The binder covers a mostly helical surface of the DNA-binding protein H-NS from Escherichia coli O6:H1, where leucines, a tyrosine, a methionine and a proline lie among charged side chains.

The target sequence is: SEALKILNNIRTLRAQARECTLETLEEMLEKLEVVVNERREEESAAAAEVEERTRKLQQYREMLIADGIDPNELLNSLAAVKSGTKAKRAQRPAKYSYVDENGETKTWTGQGRTPAVIKKAMDEQGKSLDDFLIKQ

The starting design, a 94-residue minibinder with three helices, is: SEEEIEEEQEELERELERMMEFALRIRRKLKNNEPISDEEYERLKRFLDRAADINEEIEEGGRPVTEDNREMLTNLGAILIQANMLYKEQVASQ

Co-folded model of the target and the binder:
Amino acid sequence: SEALKILNNIRTLRAQARECTLETLEEMLEKLEVVVNERREEESAAAAEVEERTRKLQQYREMLIADGIDPNELLNSLAAVKSGTKAKRAQRPAKYSYVDENGETKTWTGQGRTPAVIKKAMDEQGKSLDDFLIKQ
Amino acid sequence: SEEEIEEEQEELERELERMMEFALRIRRKLKNNEPISDEEYERLKRFLDRAADINEEIEEGGRPVTEDNREMLTNLGAILIQANMLYKEQVASQ
């Protein structure tokens, strides 16, 4: 707003403040401080909420991995529930292994969409699916 | 609008969190060999169907989703599926 632009420009603020007593300027400062503190608290609370949600998601992921469950592979199981296919069909033994962009070893059953890392290796580096086969 | 999408994401977040609280409770009971009621199992199945519906809306229907909500849905689905499998194992052992 134009009023806020004036406050944000020290030259304009000085010129316009000449119409105010020192007492009035002090009251305005106190009110601005209240507004700033309210905004600071709102942003701090929002940041804390985001941080807590991130921590919960990591906790759930770690819990599932500890049980031997990869949530990303179970995405296909969730889609299978909607299509009437039971979850056990979506949990085929892994056939391929690869290292993802984060350096983590992942597996793939060979069903569904080819993982981007495997597809990129085949498209750009001349590799084949046999290069990713899990031995035995 | 951006405001409408943000409100929809907050509603989705609350729905997923409510379902997650239930799913974690049921998973805990089943891992401790505690029985769950027929009503609890029916609700587990309804939440599994609901999670599958939401997933389809995102994957096939183009529904916008934040990364956090996408990950929460994935974890929720995994926990619901795990709980369903644990229940079936418990019933089969009787």

All structures and binding outcomes here are computed predictions, with no experiment behind them. Each variant makes its swaps in the running best binder, initially the starting design.

For F to Y at position 47 with G to Y at position 61, the predicted effect on binding is about null. The swaps add a hydroxyl in helix 2 and a ring in a loop. Neither this variant nor the start docks reliably, so there are no contacts to compare, and the start stays.

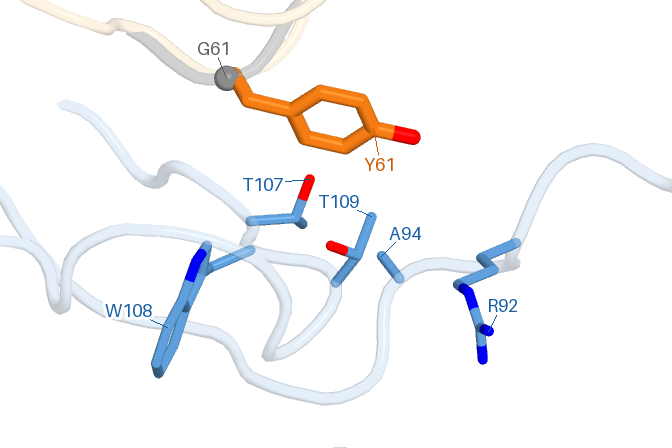
G to Y at position 61, with the old side chain gray, the new one orange, and target R92, W108 and T109 blue. Each close-up shows one of several predicted models, with close polar atoms joined by dashes; the discussion ignores those that don't recur across predictions.

Here's the takeaway for K to N at position 31 with T to L at position 74: predicted binding deteriorates slightly. Helix 1 loses a positive charge and helix 3 becomes more hydrophobic, but without a trustworthy pose the cause is unclear. Both swaps are dropped.

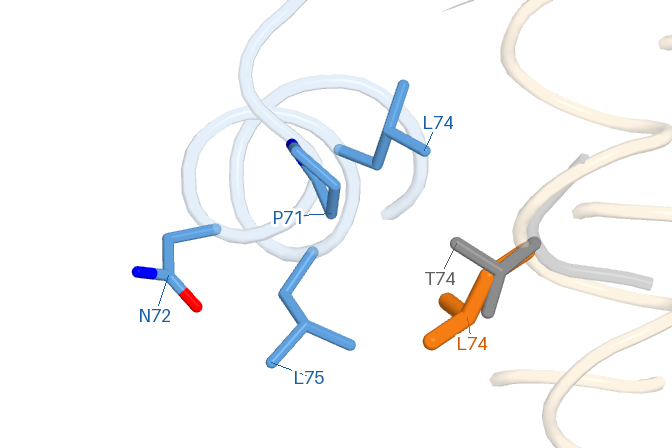
T to L at position 74, with target P71, L74 and L75.

With N to V at position 55 and A to V at position 78, modelled binding trails that of the running best. Valine branches close to the backbone and may suit helices 2 and 3 poorly, though there are no dependable contacts to consult. Neither is kept.

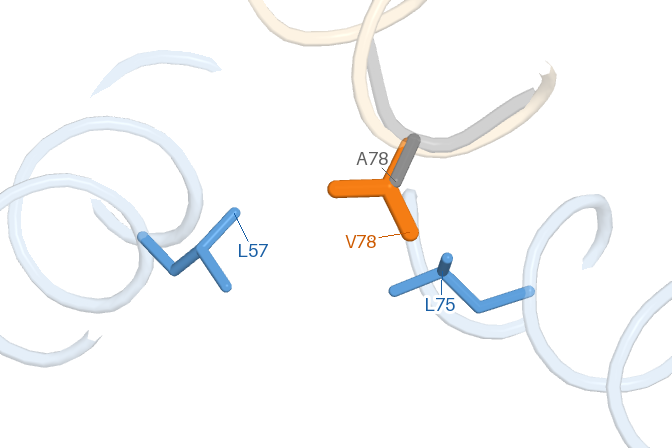
A to V at position 78, with target L57 and L75.

For R to E at position 27 with D to W at position 68, the computed effect is slightly unfavorable. A charge reverses in helix 1, and a bulky ring replaces an acid in helix 3. The binder's placement remains uncertain, and the pair is discarded.

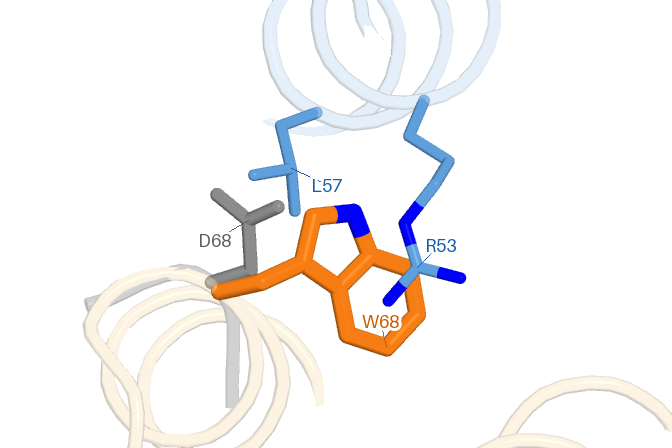
D to W at position 68, with target R53 and L57.

The takeaway for D to L at position 68 with I to Q at position 81 is that predicted binding holds steady. Helix 3 gains one hydrophobic side chain and loses another, still without settling on the target. The start remains the running best.

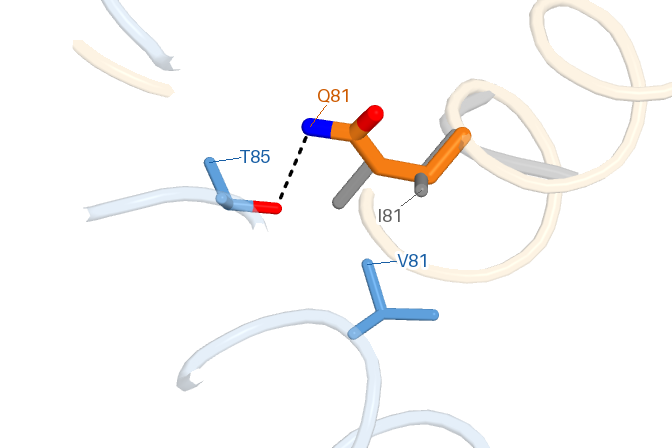
I to Q at position 81, with target V81 and T85.

With L to W at position 24, N to Y at position 75 and A to M at position 78, expected binding resembles that of the running best. The extra bulk on helices 1 and 3 yields no convincing complex and is not retained.

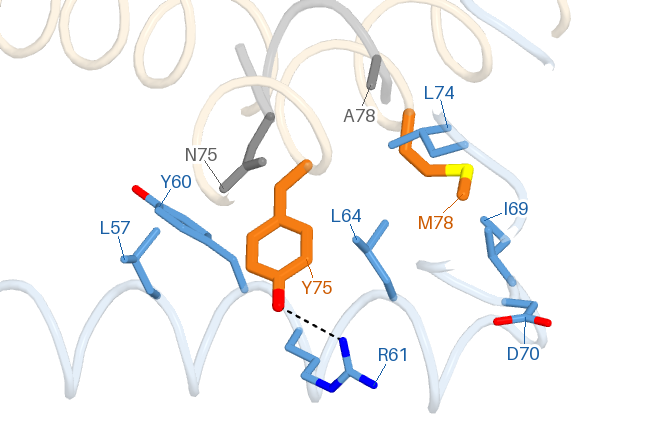
N to Y at position 75 and A to M at position 78, with target Y60, L64 and L74.

For E to T at position 13 with A to M at position 51, the predicted effect is negligible. Removing an acid from helix 1 and lengthening a side chain in helix 2 leaves the docking unresolved. Nothing carries forward.

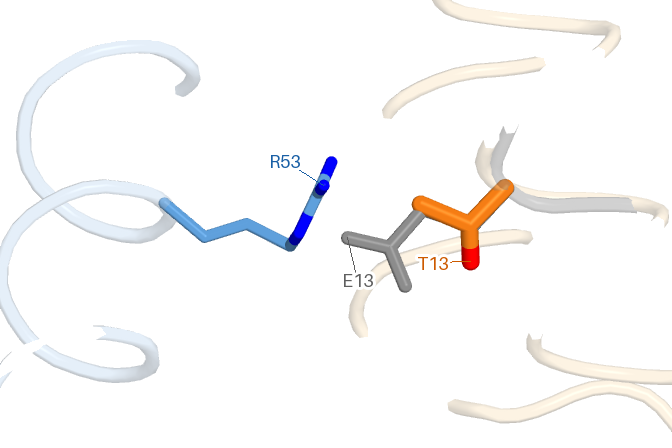
E to T at position 13, with target R53.

Here's the takeaway for I to G at position 79 with I to W at position 81: computed binding deteriorates. Glycine may loosen helix 3 and tryptophan may crowd it, but no reliable structure supports either inference. Both are dropped.

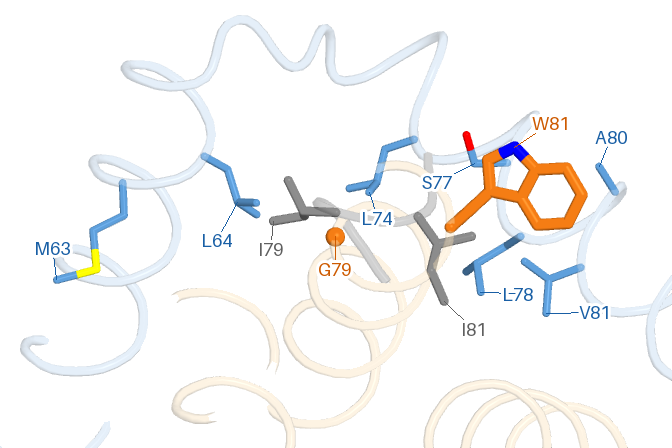
I to G at position 79 and I to W at position 81, with target M63, L64 and L78.

With E to A at position 71, M to E at position 72 and A to S at position 78, modelled binding resembles that of the running best. An acid moves one place along helix 3 and a hydroxyl appears, with no clear binding mode. The start is retained.

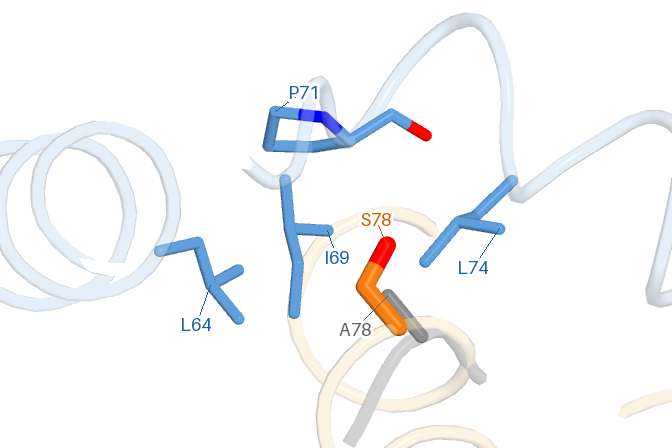
A to S at position 78, with target L64, P71 and L74.

For G to Y at position 61 with D to L at position 68, the predicted effect is favorable, and this variant becomes the running best. The binder now takes a credible pose, with its L68 against target R53 and its Y61 just grazing target Q91. Leucine plausibly suits the hydrocarbon stem of the arginine. Each swap has already appeared with another partner and brought no gain, so neither earns the credit alone.

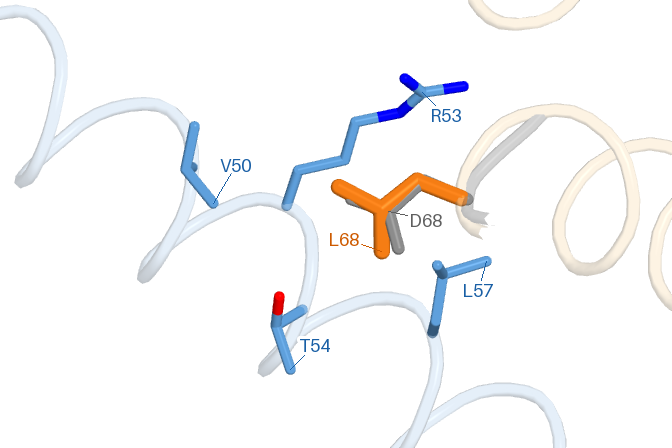
D to L at position 68, with target V50, R53, T54 and L57.

The takeaway for E to Y at position 8 with P to D at position 64 is that predicted binding holds steady. Position 8 makes no lasting contact either way, while the previously unengaged position 64 gains a salt bridge to target R113. Binder E60 pairs with target K86, and binder Y61 hydrogen-bonds to target R89. However, binder E56 loses target K82, and binder E67 approaches the like-charged target D100. Gains and losses may cancel, and neither swap is kept.

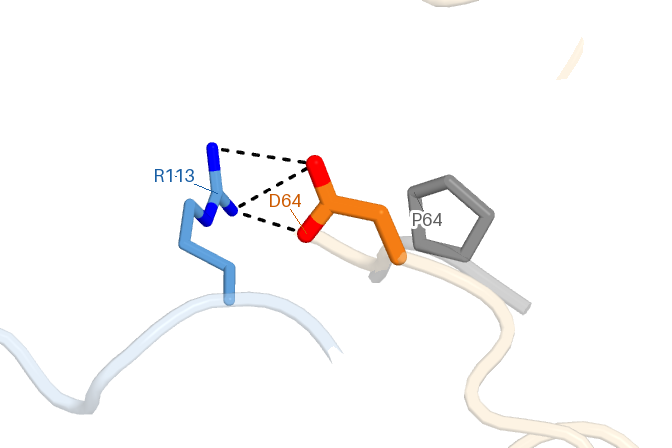
P to D at position 64, with target R113.

With T to V at position 74 and N to A at position 75, computed binding resembles that of the running best. Position 74 moves from target P71 to L64 and L74. The asparagine's hydrogen bond to the target L57 backbone and its contact with Y60 give way to an alanine that only brushes target M63 and L64. The whole binder shifts, losing some helix 1 packing but gaining salt bridges to target K56 and K82, which may compensate. The running best stands.

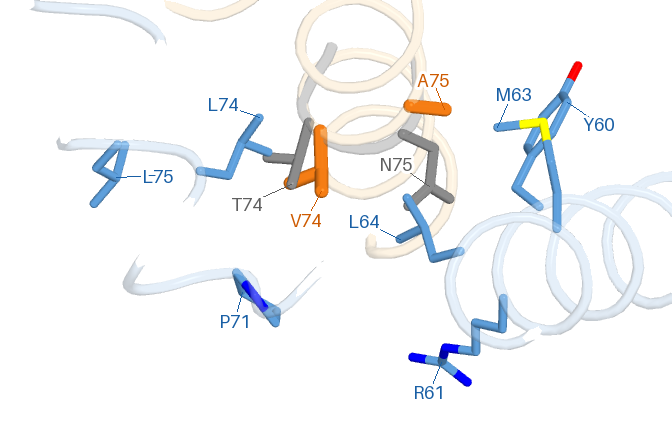
T to V at position 74 and N to A at position 75, with target Y60, L64, P71 and L74.

For A to E at position 52 with E to D at position 56, the modelled effect is about null. Position 52 trades packing against target L78 and K82 for salt bridges to K82 and R89, and the shorter acid at 56 switches from target K82 to R89. Binder D53 also loses its bridge to target K82. The charge pairs seem rearranged to no net benefit, and the swaps are left behind.

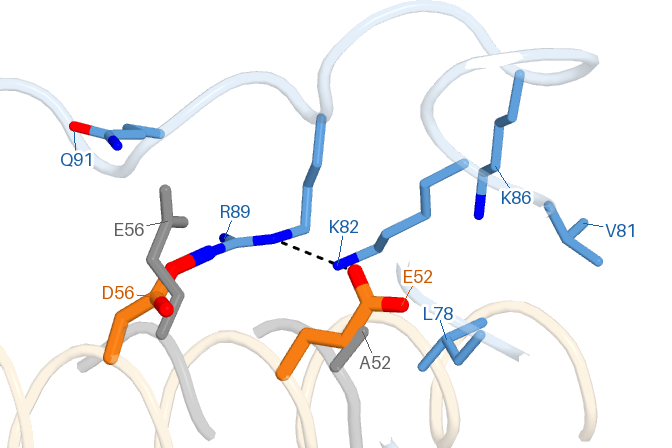
A to E at position 52 and E to D at position 56, with target L78, K82 and R89.

Here's the takeaway for M to N at position 20 with P to Y at position 64: predicted binding deteriorates sharply. Before the swaps, binder M20 lies against target Y60 and binder P64 has no stable partner. Afterward, no dependable pose remains. A short polar amide probably covers the aromatic ring poorly, although the loop change may contribute. Both are rejected.

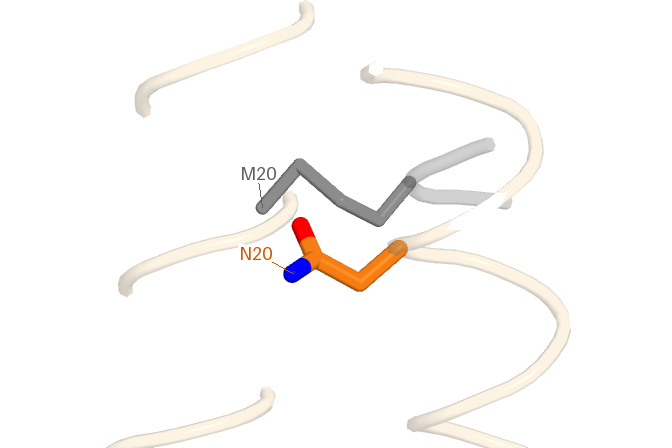
M to N at position 20, with no target residue near enough to draw.

With L to D at position 68 and M to E at position 72, expected binding trails that of the running best. Acids replace the leucine resting on target R53 and the methionine resting on target L57 and Y60, and the docking becomes uncertain. Lost hydrophobic packing is a likely cause, but the two swaps cannot be separated here. The variant is dropped.

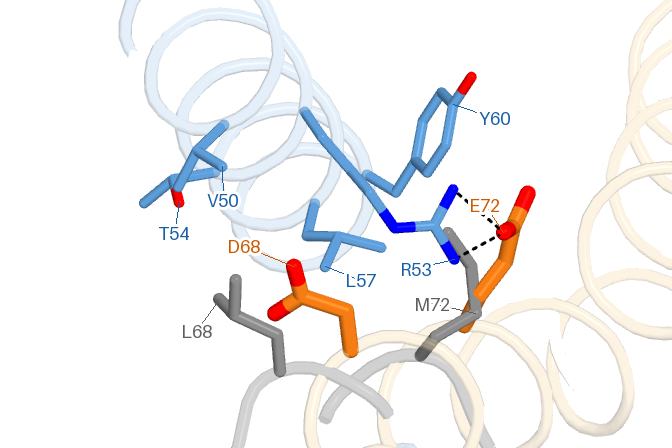
L to D at position 68 and M to E at position 72, with target R53, L57 and Y60.

For R to Q at position 43 with N to L at position 75, the computed effect is favorable, and both join the running best. Position 43 has no persistent contact before or after. Position 75 gives up its backbone hydrogen bond and its contact with target Y60 to nestle against target L57, R61 and P71. Binder E71 gains a salt bridge to target R61, while binder M72 and A78 lose some packing. Leucine may fit this largely nonpolar spot better, though it is not tested alone.

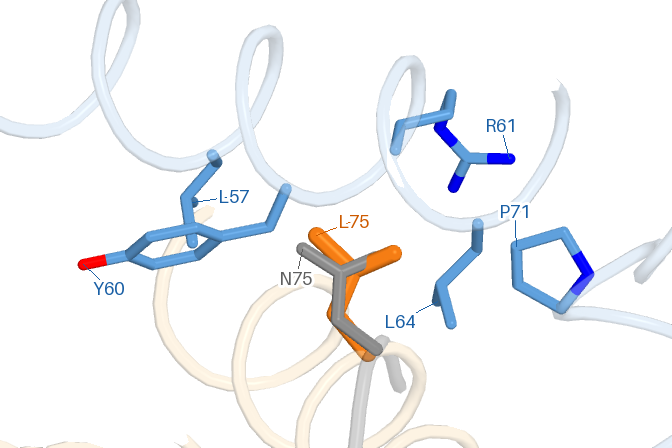
N to L at position 75, with target L57, R61 and P71.

The takeaway for L to K at position 24 with L to A at position 75 is that predicted binding falls steeply. One leucine covered target Y60 and M63, the other target L57, R61 and P71, and without them the binder cannot be placed reliably. Alanine at 75 was tolerated earlier in place of asparagine, so the new charge on a hydrophobic patch is suspect, but losing binder L75 may also matter. Both leucines stay.

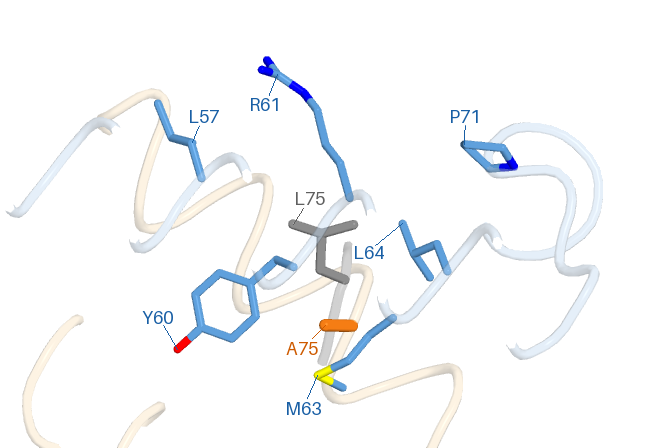
L to A at position 75, with target L57, R61 and P71.

With E to Q at position 13, N to R at position 32 and M to E at position 72, modelled binding surpasses that of the running best, and all three carry forward. Position 13 exchanges a salt bridge to target R53 for a hydrogen bond and no longer sets a negative charge beside target E49. Binder E72 keeps the packing against target L57 and adds its own bridge to R53. Position 32 stays out of steady contact. The gain may come from pairing the target arginine with less repulsion. The same swap at 72 fared worse when binder L68 was removed with it, which suggests that context matters.

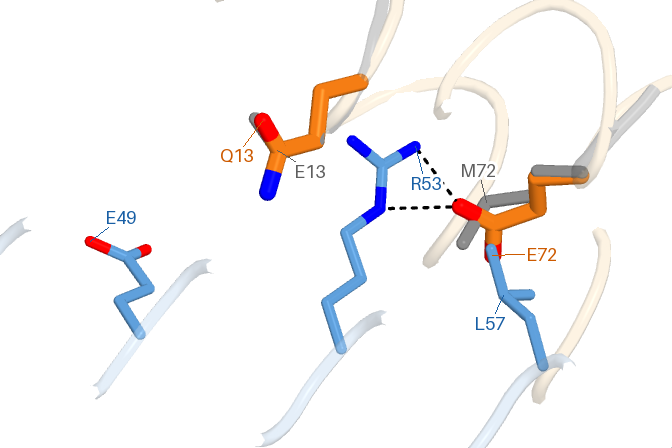
E to Q at position 13 and M to E at position 72, with target E49, R53 and L57.

For E to A at position 71 with T to V at position 74, the predicted effect is about null. Alanine loses the salt bridge to target R61 and hardly reaches target L57, while valine meets target P71 and L75 as threonine did. New bridges from binder E57 and E60 to target R113 and K106 may offset the loss. Neither swap is adopted.

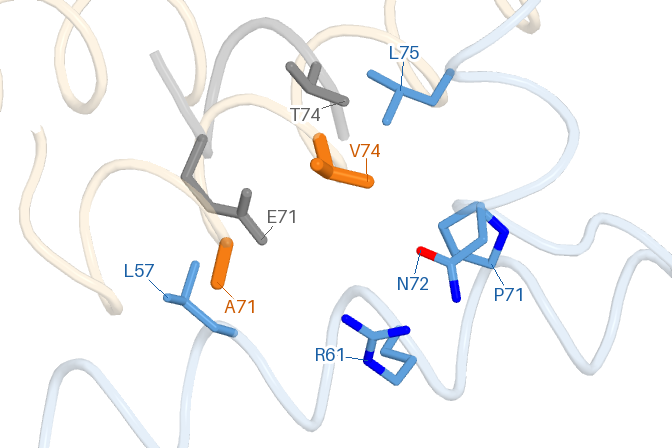
E to A at position 71 and T to V at position 74, with target L57, R61, P71 and L75.

The overall best design carries Q13, R32, Q43, Y61, L68, E72 and L75. It is predicted to bind far better than the start, although confidence in its interface is only moderate.

Its sequence is: SEEEIEEEQEELQRELERMMEFALRIRRKLKRNEPISDEEYEQLKRFLDRAADINEEIEEYGRPVTELNREELTLLGAILIQANMLYKEQVASQ

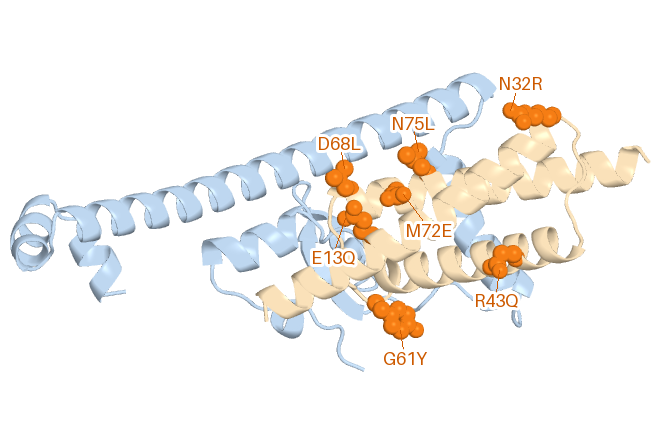
The whole final complex, with the target pale blue, the binder pale orange, and side chains that differ from the start as orange spheres.

The predictions favor a binder with a hydrophobic center and polar partners around it. On helix 1, nonpolar M20 and L24 cover the target's Y60 and M63 patch. On helix 3, L75, A78, I79 and I81 spread across target L57, L64, P71, L74 and L78. Target R53 is best served by a mixture from the binder: packing from L68, an acid at 72, and neutral hydrogen bonds from Q13 and N69. At the edges, basic binder residues at 27 and 31 meet target D67, and acidic ones at 53 and 56 meet target K82.

The predictions disfavor variants that put polar or charged side chains at binder positions 20 and 24, return an acid to 68, or place glycine at 79, with the caution that each of these came alongside another swap. Extra salt bridges toward target R89 or R113 bring no predicted gain when existing contacts are lost in exchange.